Side-chain variants of a minibinder against a PadR domain

This site asks a binder to cover exposed aromatic rings and glycine-rich helical surface while also satisfying nearby basic and polar groups. The target is the transcription regulator PadR N-terminal domain-containing protein from Bacillota, and the binder is a 76-residue minibinder. All structures and binding effects described here are computed, and none is measured.

Target sequence: MDEKLRKTYLPMTETAFYILLSLIEPRHGYAIIENVAGMTKNRIKLGPGTIYGSLSKMSKDGLIQIIQEESNRKIYQITETGKEILHLEKTRIEELYRNTRGI

Starting binder: PTEEELKEFKEKILKFSQNPKLSESFKKVVKSLIDKTLEESLAYFDENEAKFPKFNEDEIDFIDFFYYFVMERLNQ

Folding the sequences together gives this model.
């Protein structure tokens, strides 16, 4: 993986993390809003502008790709590079969690 | 964006604005985009979409088209 990509995406913002996590399964852009709200019990409710800004950037950087077009919708899914980034972030979160033991 | 891309955008906006399955308030927002640049359209739609409590499938179809088209061309 490109070292620039690690520096760009690690540590991930919470928004970028949940968008990328949502795309382990194929979804159109608007559906990500509902999925993130569901996963976080409505703590995170994102607007379409934020979602599509992130989708454009992550797609350009190779973390996600368009796999299908349905009507006027693009269907996105995480790439292998995106999964690598997500795994690295998971490892970072696990380290943080371990270091909070006894709180 | 190119003149051809702007023409495509405006033609698509017009076509969506004629869809009877869109709510009347949503149609008004869509129609207001016809005379705007992509940057003006994004700012206008962002402000107005927040006023809707929910969207039907045809409105979501427009939202997905609109934001993809605009963000791909503004975020170069």

The binder's fourth helix makes most of the contact, lying across target Y30, P48, G49 and Y52 and presenting acidic side chains to target R73. Mutations always refer to the binder. Each trial is compared with the working design, the best so far.

1. M71W/R73N has a positive predicted effect, and both mutations enter the working design. In helix 4, binder M71 lies against target G49, Y52 and G53, while the larger tryptophan covers Y52, G53 and S56. Binder position 73 makes no lasting contact in either form, though removing its positive charge may suit a basic site. Either mutation could be responsible.

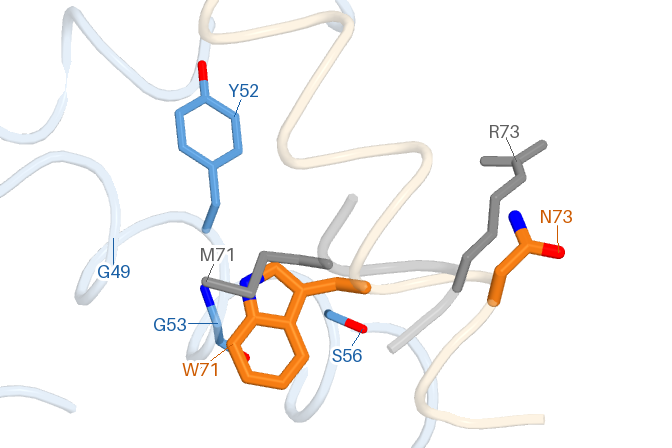
M71W/R73N is shown with target G49, Y52, G53 and S56, with old side chains gray, new ones orange and target residues blue. Here and below, any dashes link polar atoms that lie close in one sampled model; only those that persist from model to model count as bonds in the text.

2. For I60A/D64E, the predicted effect is strongly negative. Binder I60 normally rests against target Y30 and R73, while binder D64 hydrogen-bonds to target Y52 and pairs with target K74. The variant has no reliable modelled placement. Lost nonpolar bulk, an acid too long for its partners, or both could explain this.

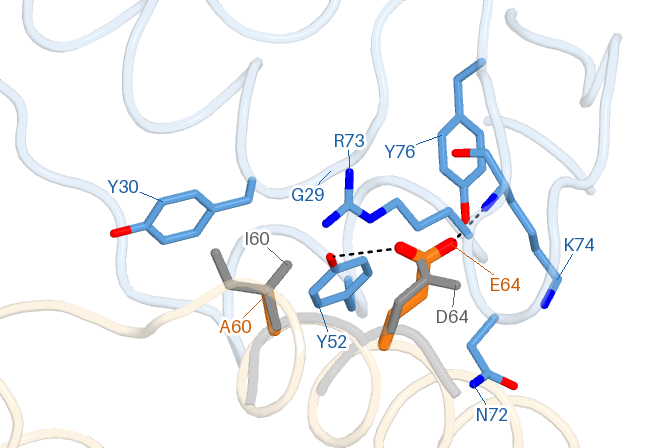
I60A/D64E is shown with target Y30, Y52, R73 and K74.

3. D61E gives a positive predicted effect and is kept. The aspartate forms a salt bridge with target R73, whereas the glutamate lies along target N72 and R73 and hydrogen-bonds to N72. An extra methylene plausibly improves reach to this loop while preserving the charge. Nearby, binder D64 trades a backbone hydrogen bond with target K74 for one with target Y30.

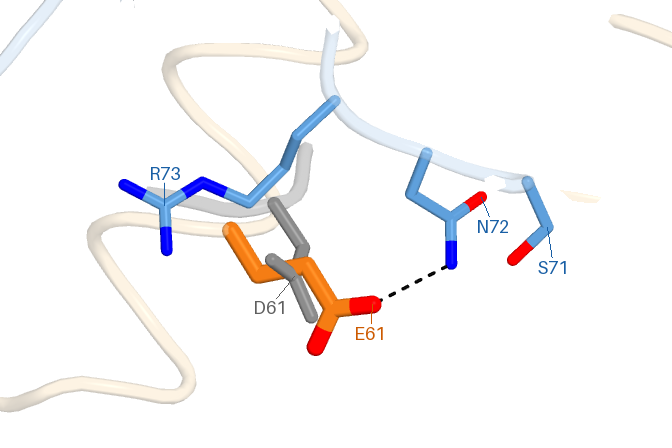
D61E is shown beside target S71, N72 and R73.

4. The predicted effect of E49L/D64W is strongly negative. In the working design, binder E49 in helix 3 touches target P48, and binder D64 links target Y30, Y52 and R73 through hydrogen bonds and a salt bridge. No dependable complex emerges for the variant. A bulky, uncharged indole seems a poor substitute in that network, although this pair does not isolate it.

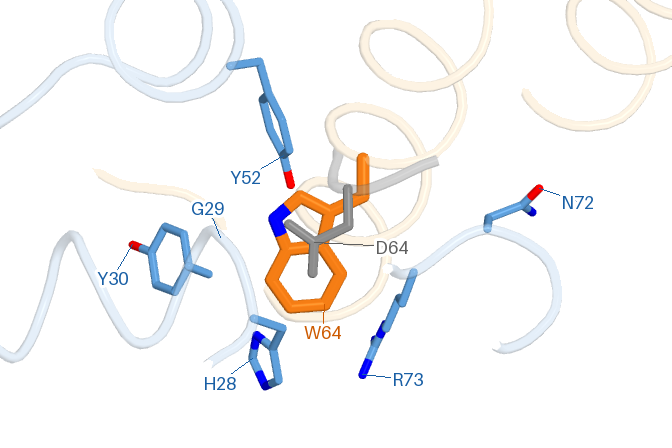
D64W is shown among target H28, Y30, Y52 and R73.

5. I63K alone has a strongly negative predicted effect. Binder I63 sits against target Y30 and P48, and with lysine there the binder cannot be placed with confidence. The likely cost is burying a charge against two nonpolar rings.

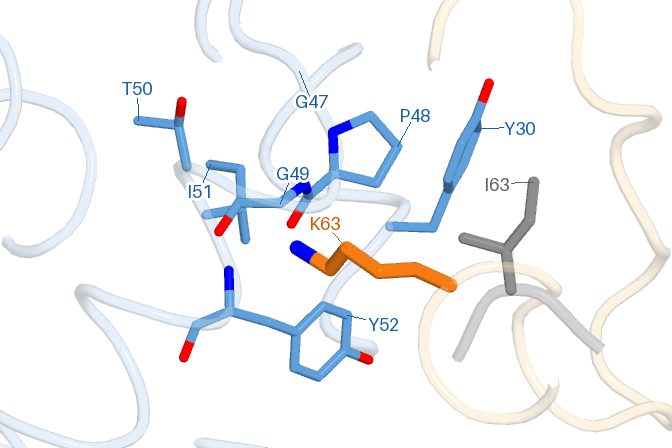
I63K is laid onto the earlier design's pose, near target Y30, P48 and Y52.

6. E49V/W71G is about neutral in prediction, so the working design stands. Valine gives up the contact with target P48. Glycine loses the tryptophan's packing on target Y52 and G53 and its bond to target G49, but its backbone hydrogen-bonds to target S56. Neither replaced side chain appears essential.

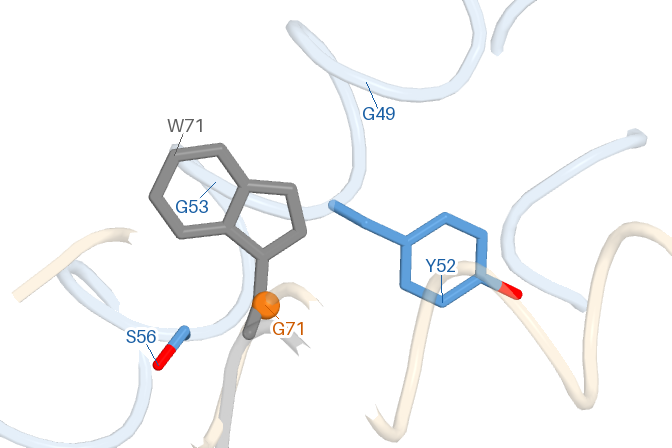
W71G is shown with target G49, Y52, G53 and S56.

7. With I60V, the predicted effect is negative. Valine still touches target Y30, but binder D64 loses its hydrogen bond to that residue's backbone, and binder Y68 and E72 lose contact with target Y52 and S56, respectively. Removing one carbon may be enough to change how the helix sits.

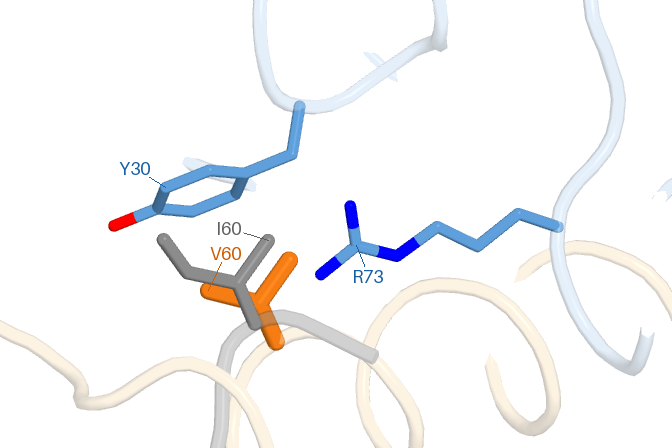
I60V is shown beside target Y30 and R73.

8. E61W/D64V produces a strongly negative predicted effect. The mutations remove two acids facing target R73, which also supply hydrogen bonds to target N72, Y30 and Y52. The variant's binding geometry is uncertain, but hydrophobic replacements would probably leave these polar groups poorly satisfied.

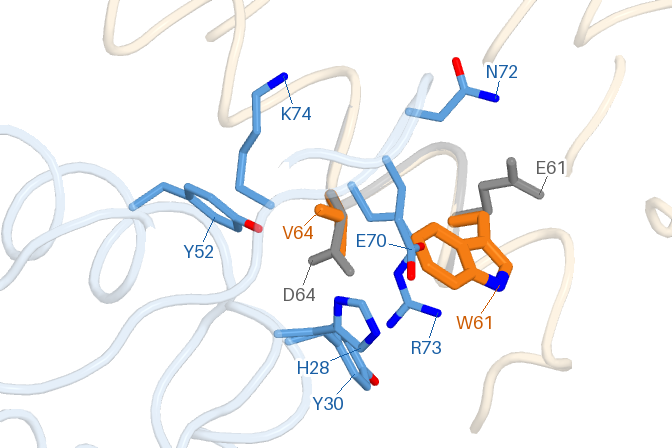
E61W/D64V is laid onto the earlier design's pose, with target Y30, Y52, N72 and R73.

9. I60W is negative in its predicted effect. Tryptophan keeps the contact with target Y30 and reaches target I33 and P48 as well. However, binder F55 leaves target Y30, and target N72 loses both its packing with binder F16 and its hydrogen bond to binder E61. Together with the valine result, this suggests that fit matters more than bulk here.

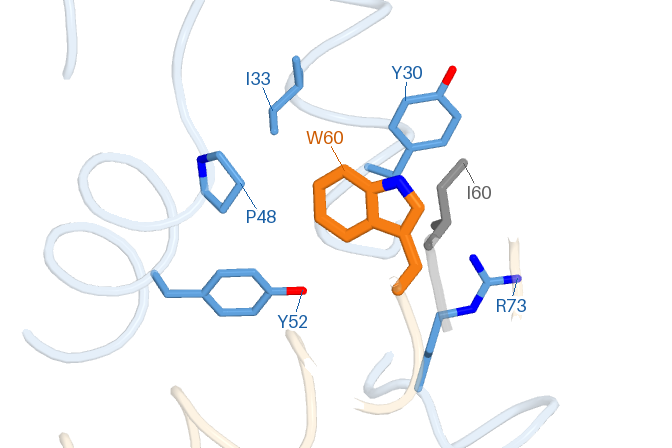
I60W is shown with target Y30, I33 and P48.

10. For E61Y/Q76W, the predicted effect is large and negative. Tyrosine hydrogen-bonds to target S71 in place of the glutamate's bond to target N72, and binder E57 loses its salt bridge with target R73. At the binder's C terminus, tryptophan only grazes target S56 and K60, where glutamine has no stable contact. Weaker charge pairing is a possible cause, but the mutations cannot be separated.

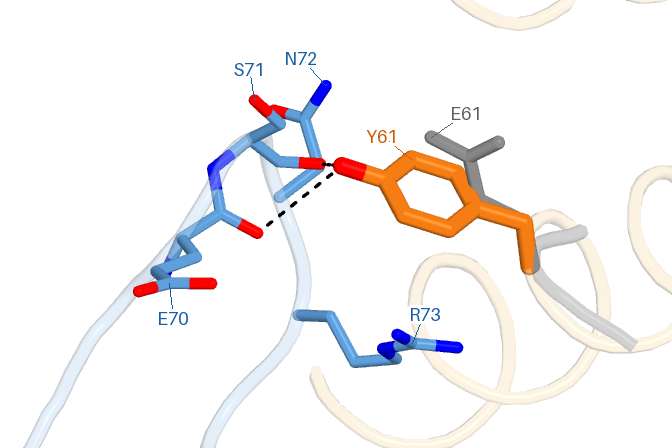
E61Y is shown beside target S71, N72 and R73.

11. E49L/E72A leaves predicted binding about unchanged and is not adopted. Leucine touches target P48 as glutamate does, while alanine drops a hydrogen bond to target S56 that appears dispensable. The tolerance of E49L here points to D64W as the likely problem in trial 4.

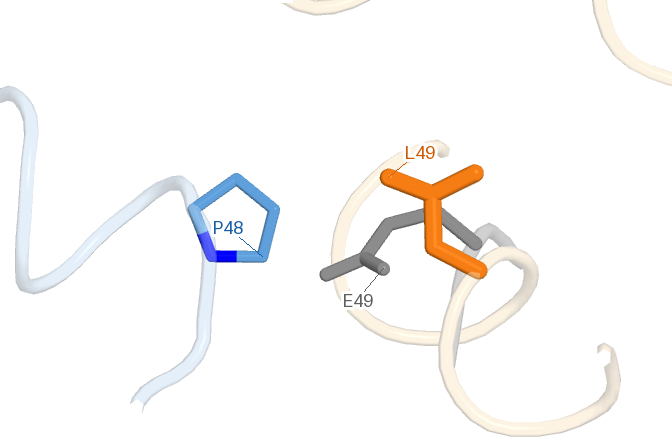
E49L is shown next to target P48.

12. I60A/Y67P has a strongly negative predicted effect. Binder I60 normally covers target Y30, and binder Y67 spreads over target P48, G49 and Y52. The variant finds no convincing bound arrangement. Both mutations remove packing surface, and proline may also distort helix 4.

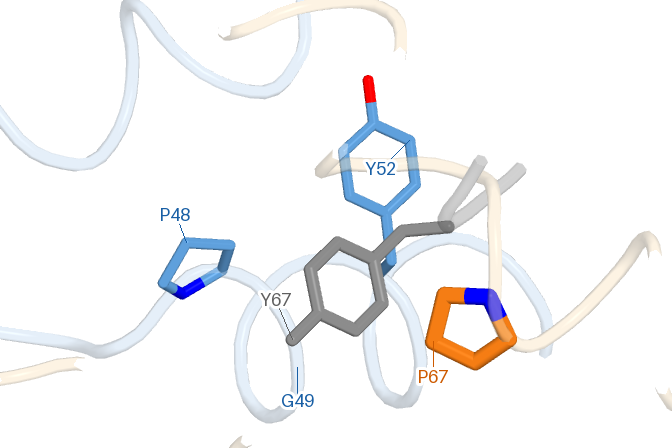
Y67P is laid onto the earlier design's pose, beside target P48, G49 and Y52.

13. The predicted effect of E49Q/W71M is positive, and both mutations join the working design. Glutamine keeps the contact with target P48 without a charge. The restored methionine packs against target G49, Y52 and G53, giving up the tryptophan's hydrogen bond to the G49 backbone. These small changes do not clearly explain the gain, and they caution against crediting tryptophan for trial 1.

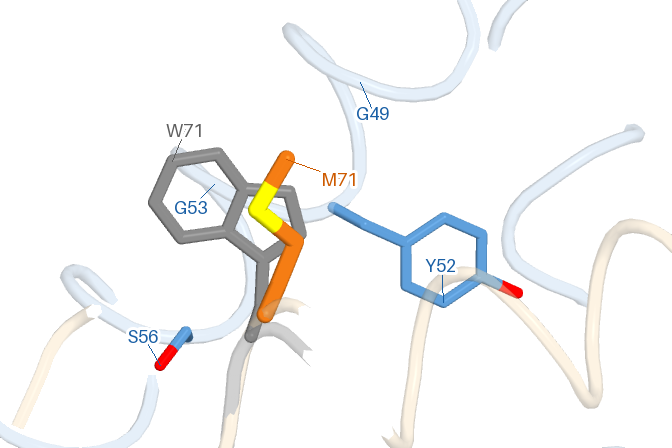
W71M is shown with target G49, Y52, G53 and S56.

14. K12L/Y67M brings a strongly negative predicted effect. In helix 1, binder K12 hydrogen-bonds to target N72, which leucine only brushes. Methionine retains the tyrosine's contacts with target P48 and Y52 but misses G49, and binder E57 loses its salt bridge to target R73. A flat ring may cover the glycine better, though either mutation could contribute.

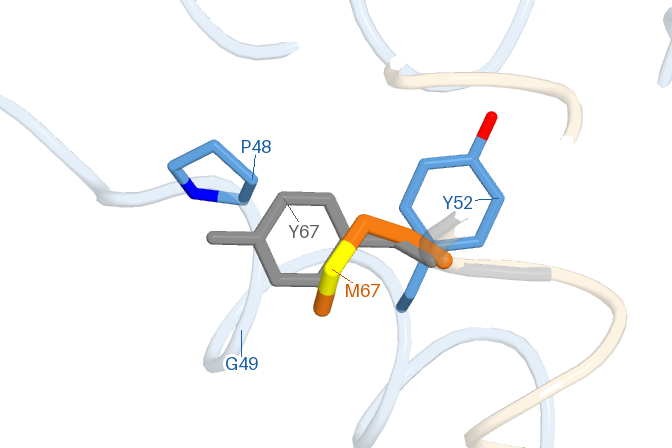
Y67M is shown against target P48, G49 and Y52.

15. With K12N/Y68F, the predicted effect is roughly neutral, and the working design is retained. Asparagine loses the hydrogen bond to target N72. Phenylalanine keeps the packing on target Y52 and K74 and adds target I66, so the hydroxyl seems unnecessary. The lysine's bond also looks expendable, making Y67M the likelier cause in trial 14.

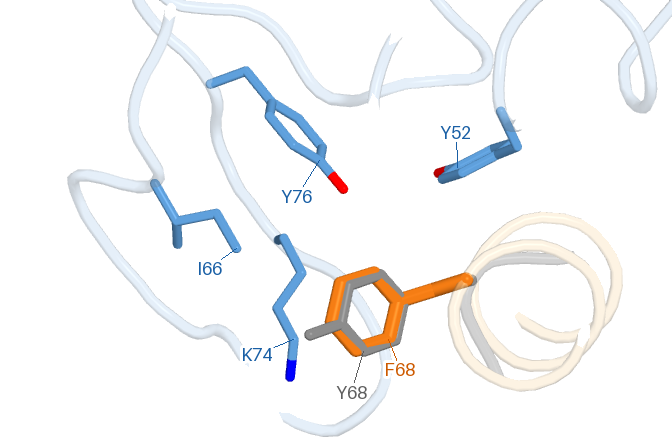
Y68F is shown with target Y52, I66, K74 and Y76.

16. I63A carries a large negative predicted effect. Alanine still touches target Y30 but no longer reaches target P48, and binder K12, E61 and D64 each lose a hydrogen bond. Isoleucine probably fills the space between the two rings and steadies the neighboring polar contacts.

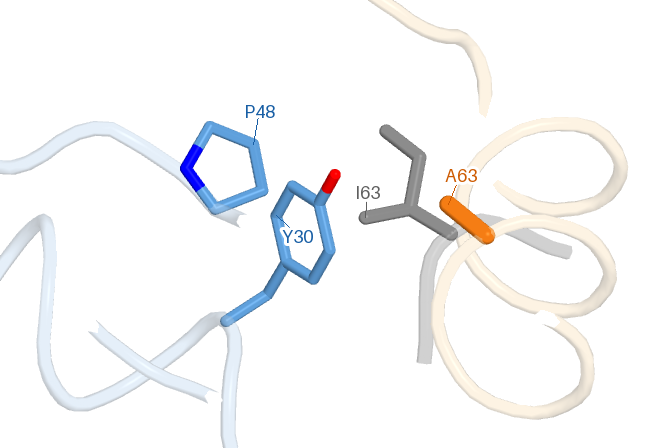
I63A is shown with target Y30 and P48.

17. For Y67R/E72N, the predicted effect is strongly negative. The mutations replace the ring covering target P48, G49 and Y52 and the acid bonded to target S56, and the resulting complex is too uncertain to interpret. Because binder position 72 tolerates alanine, a charged arginine on the nonpolar patch is the more probable cause.

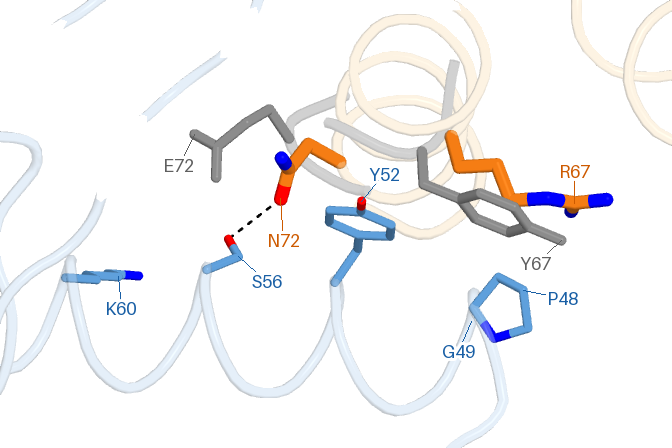
Y67R/E72N is shown with target P48, G49, Y52, S56 and K60.

18. F16S/N75E is strongly negative in predicted effect. Binder F16 in helix 1 leans on target N72, and the backbone of binder N75 in the terminal loop hydrogen-bonds to target K60. Both contacts disappear, as does the bond from binder E61 to target S71. Serine might also weaken the binder's own packing, but neither mutation is tested alone.

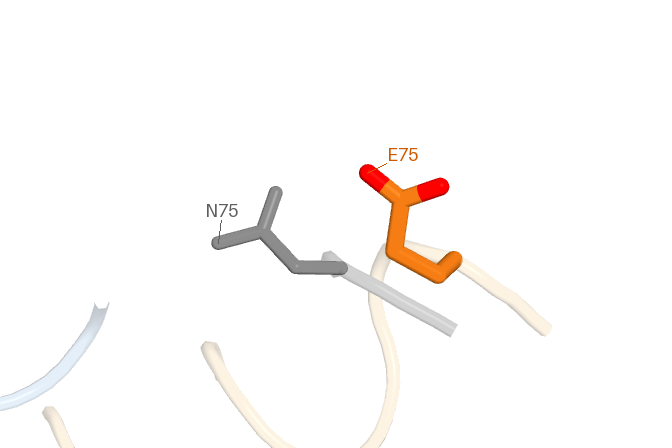
N75E is shown with no target residue close enough to be drawn.

19. Q49V/Y67G has a strongly negative predicted effect. Valine preserves the contact with target P48, but glycine leaves target P48 and G49 and scarcely meets Y52. New contacts from binder F45 and D46 to target P48 and G49 do not compensate. Since valine at binder position 49 is tolerated in trial 6, the missing ring probably accounts for the loss.

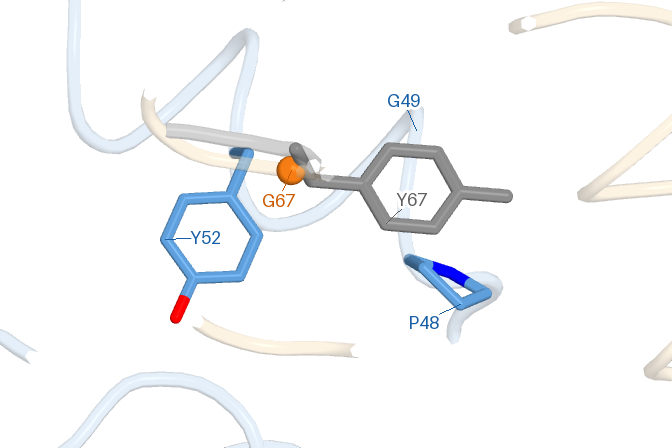
Y67G is shown beside target P48, G49 and Y52.

The best design overall is the one from trial 13, which differs from the start by E49Q/D61E/R73N. Its predicted binding is far better than the starting binder's, and its interface is modelled with confidence.

Final binder: PTEEELKEFKEKILKFSQNPKLSESFKKVVKSLIDKTLEESLAYFDENQAKFPKFNEDEIEFIDFFYYFVMENLNQ

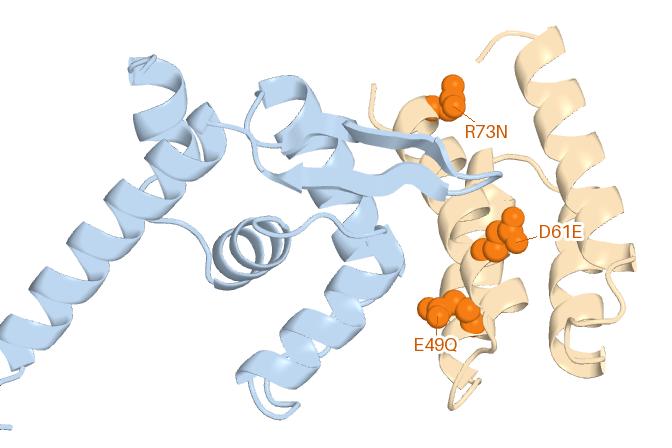
The final complex is shown with the target pale blue, the binder pale orange and the side chains of E49Q/D61E/R73N as orange spheres.

The predictions favor a helix that combines closely fitted nonpolar side chains with well-placed acids. Binder positions 60 and 63 do best with isoleucine against target Y30, with 63 also reaching target P48. Binder position 67 appears to need a broad ring such as tyrosine over target P48, G49 and Y52. On the polar side, glutamate is favored over aspartate at binder position 61, facing target S71, N72 and R73, and aspartate is favored at binder position 64, linking target Y30, Y52 and R73. The evidence for positions 64 and 67 is consistent but comes entirely from paired mutations.

Binder positions 12, 49, 71 and 72 appear more permissive, and 68 accepts either tyrosine or phenylalanine. Binder F16 and N75 are best retained while their roles remain unseparated. The predictions disfavor shrinking or enlarging position 60, shortening or charging 63, replacing the acids at 61 and 64 with hydrophobic or aromatic groups, and removing the ring at 67.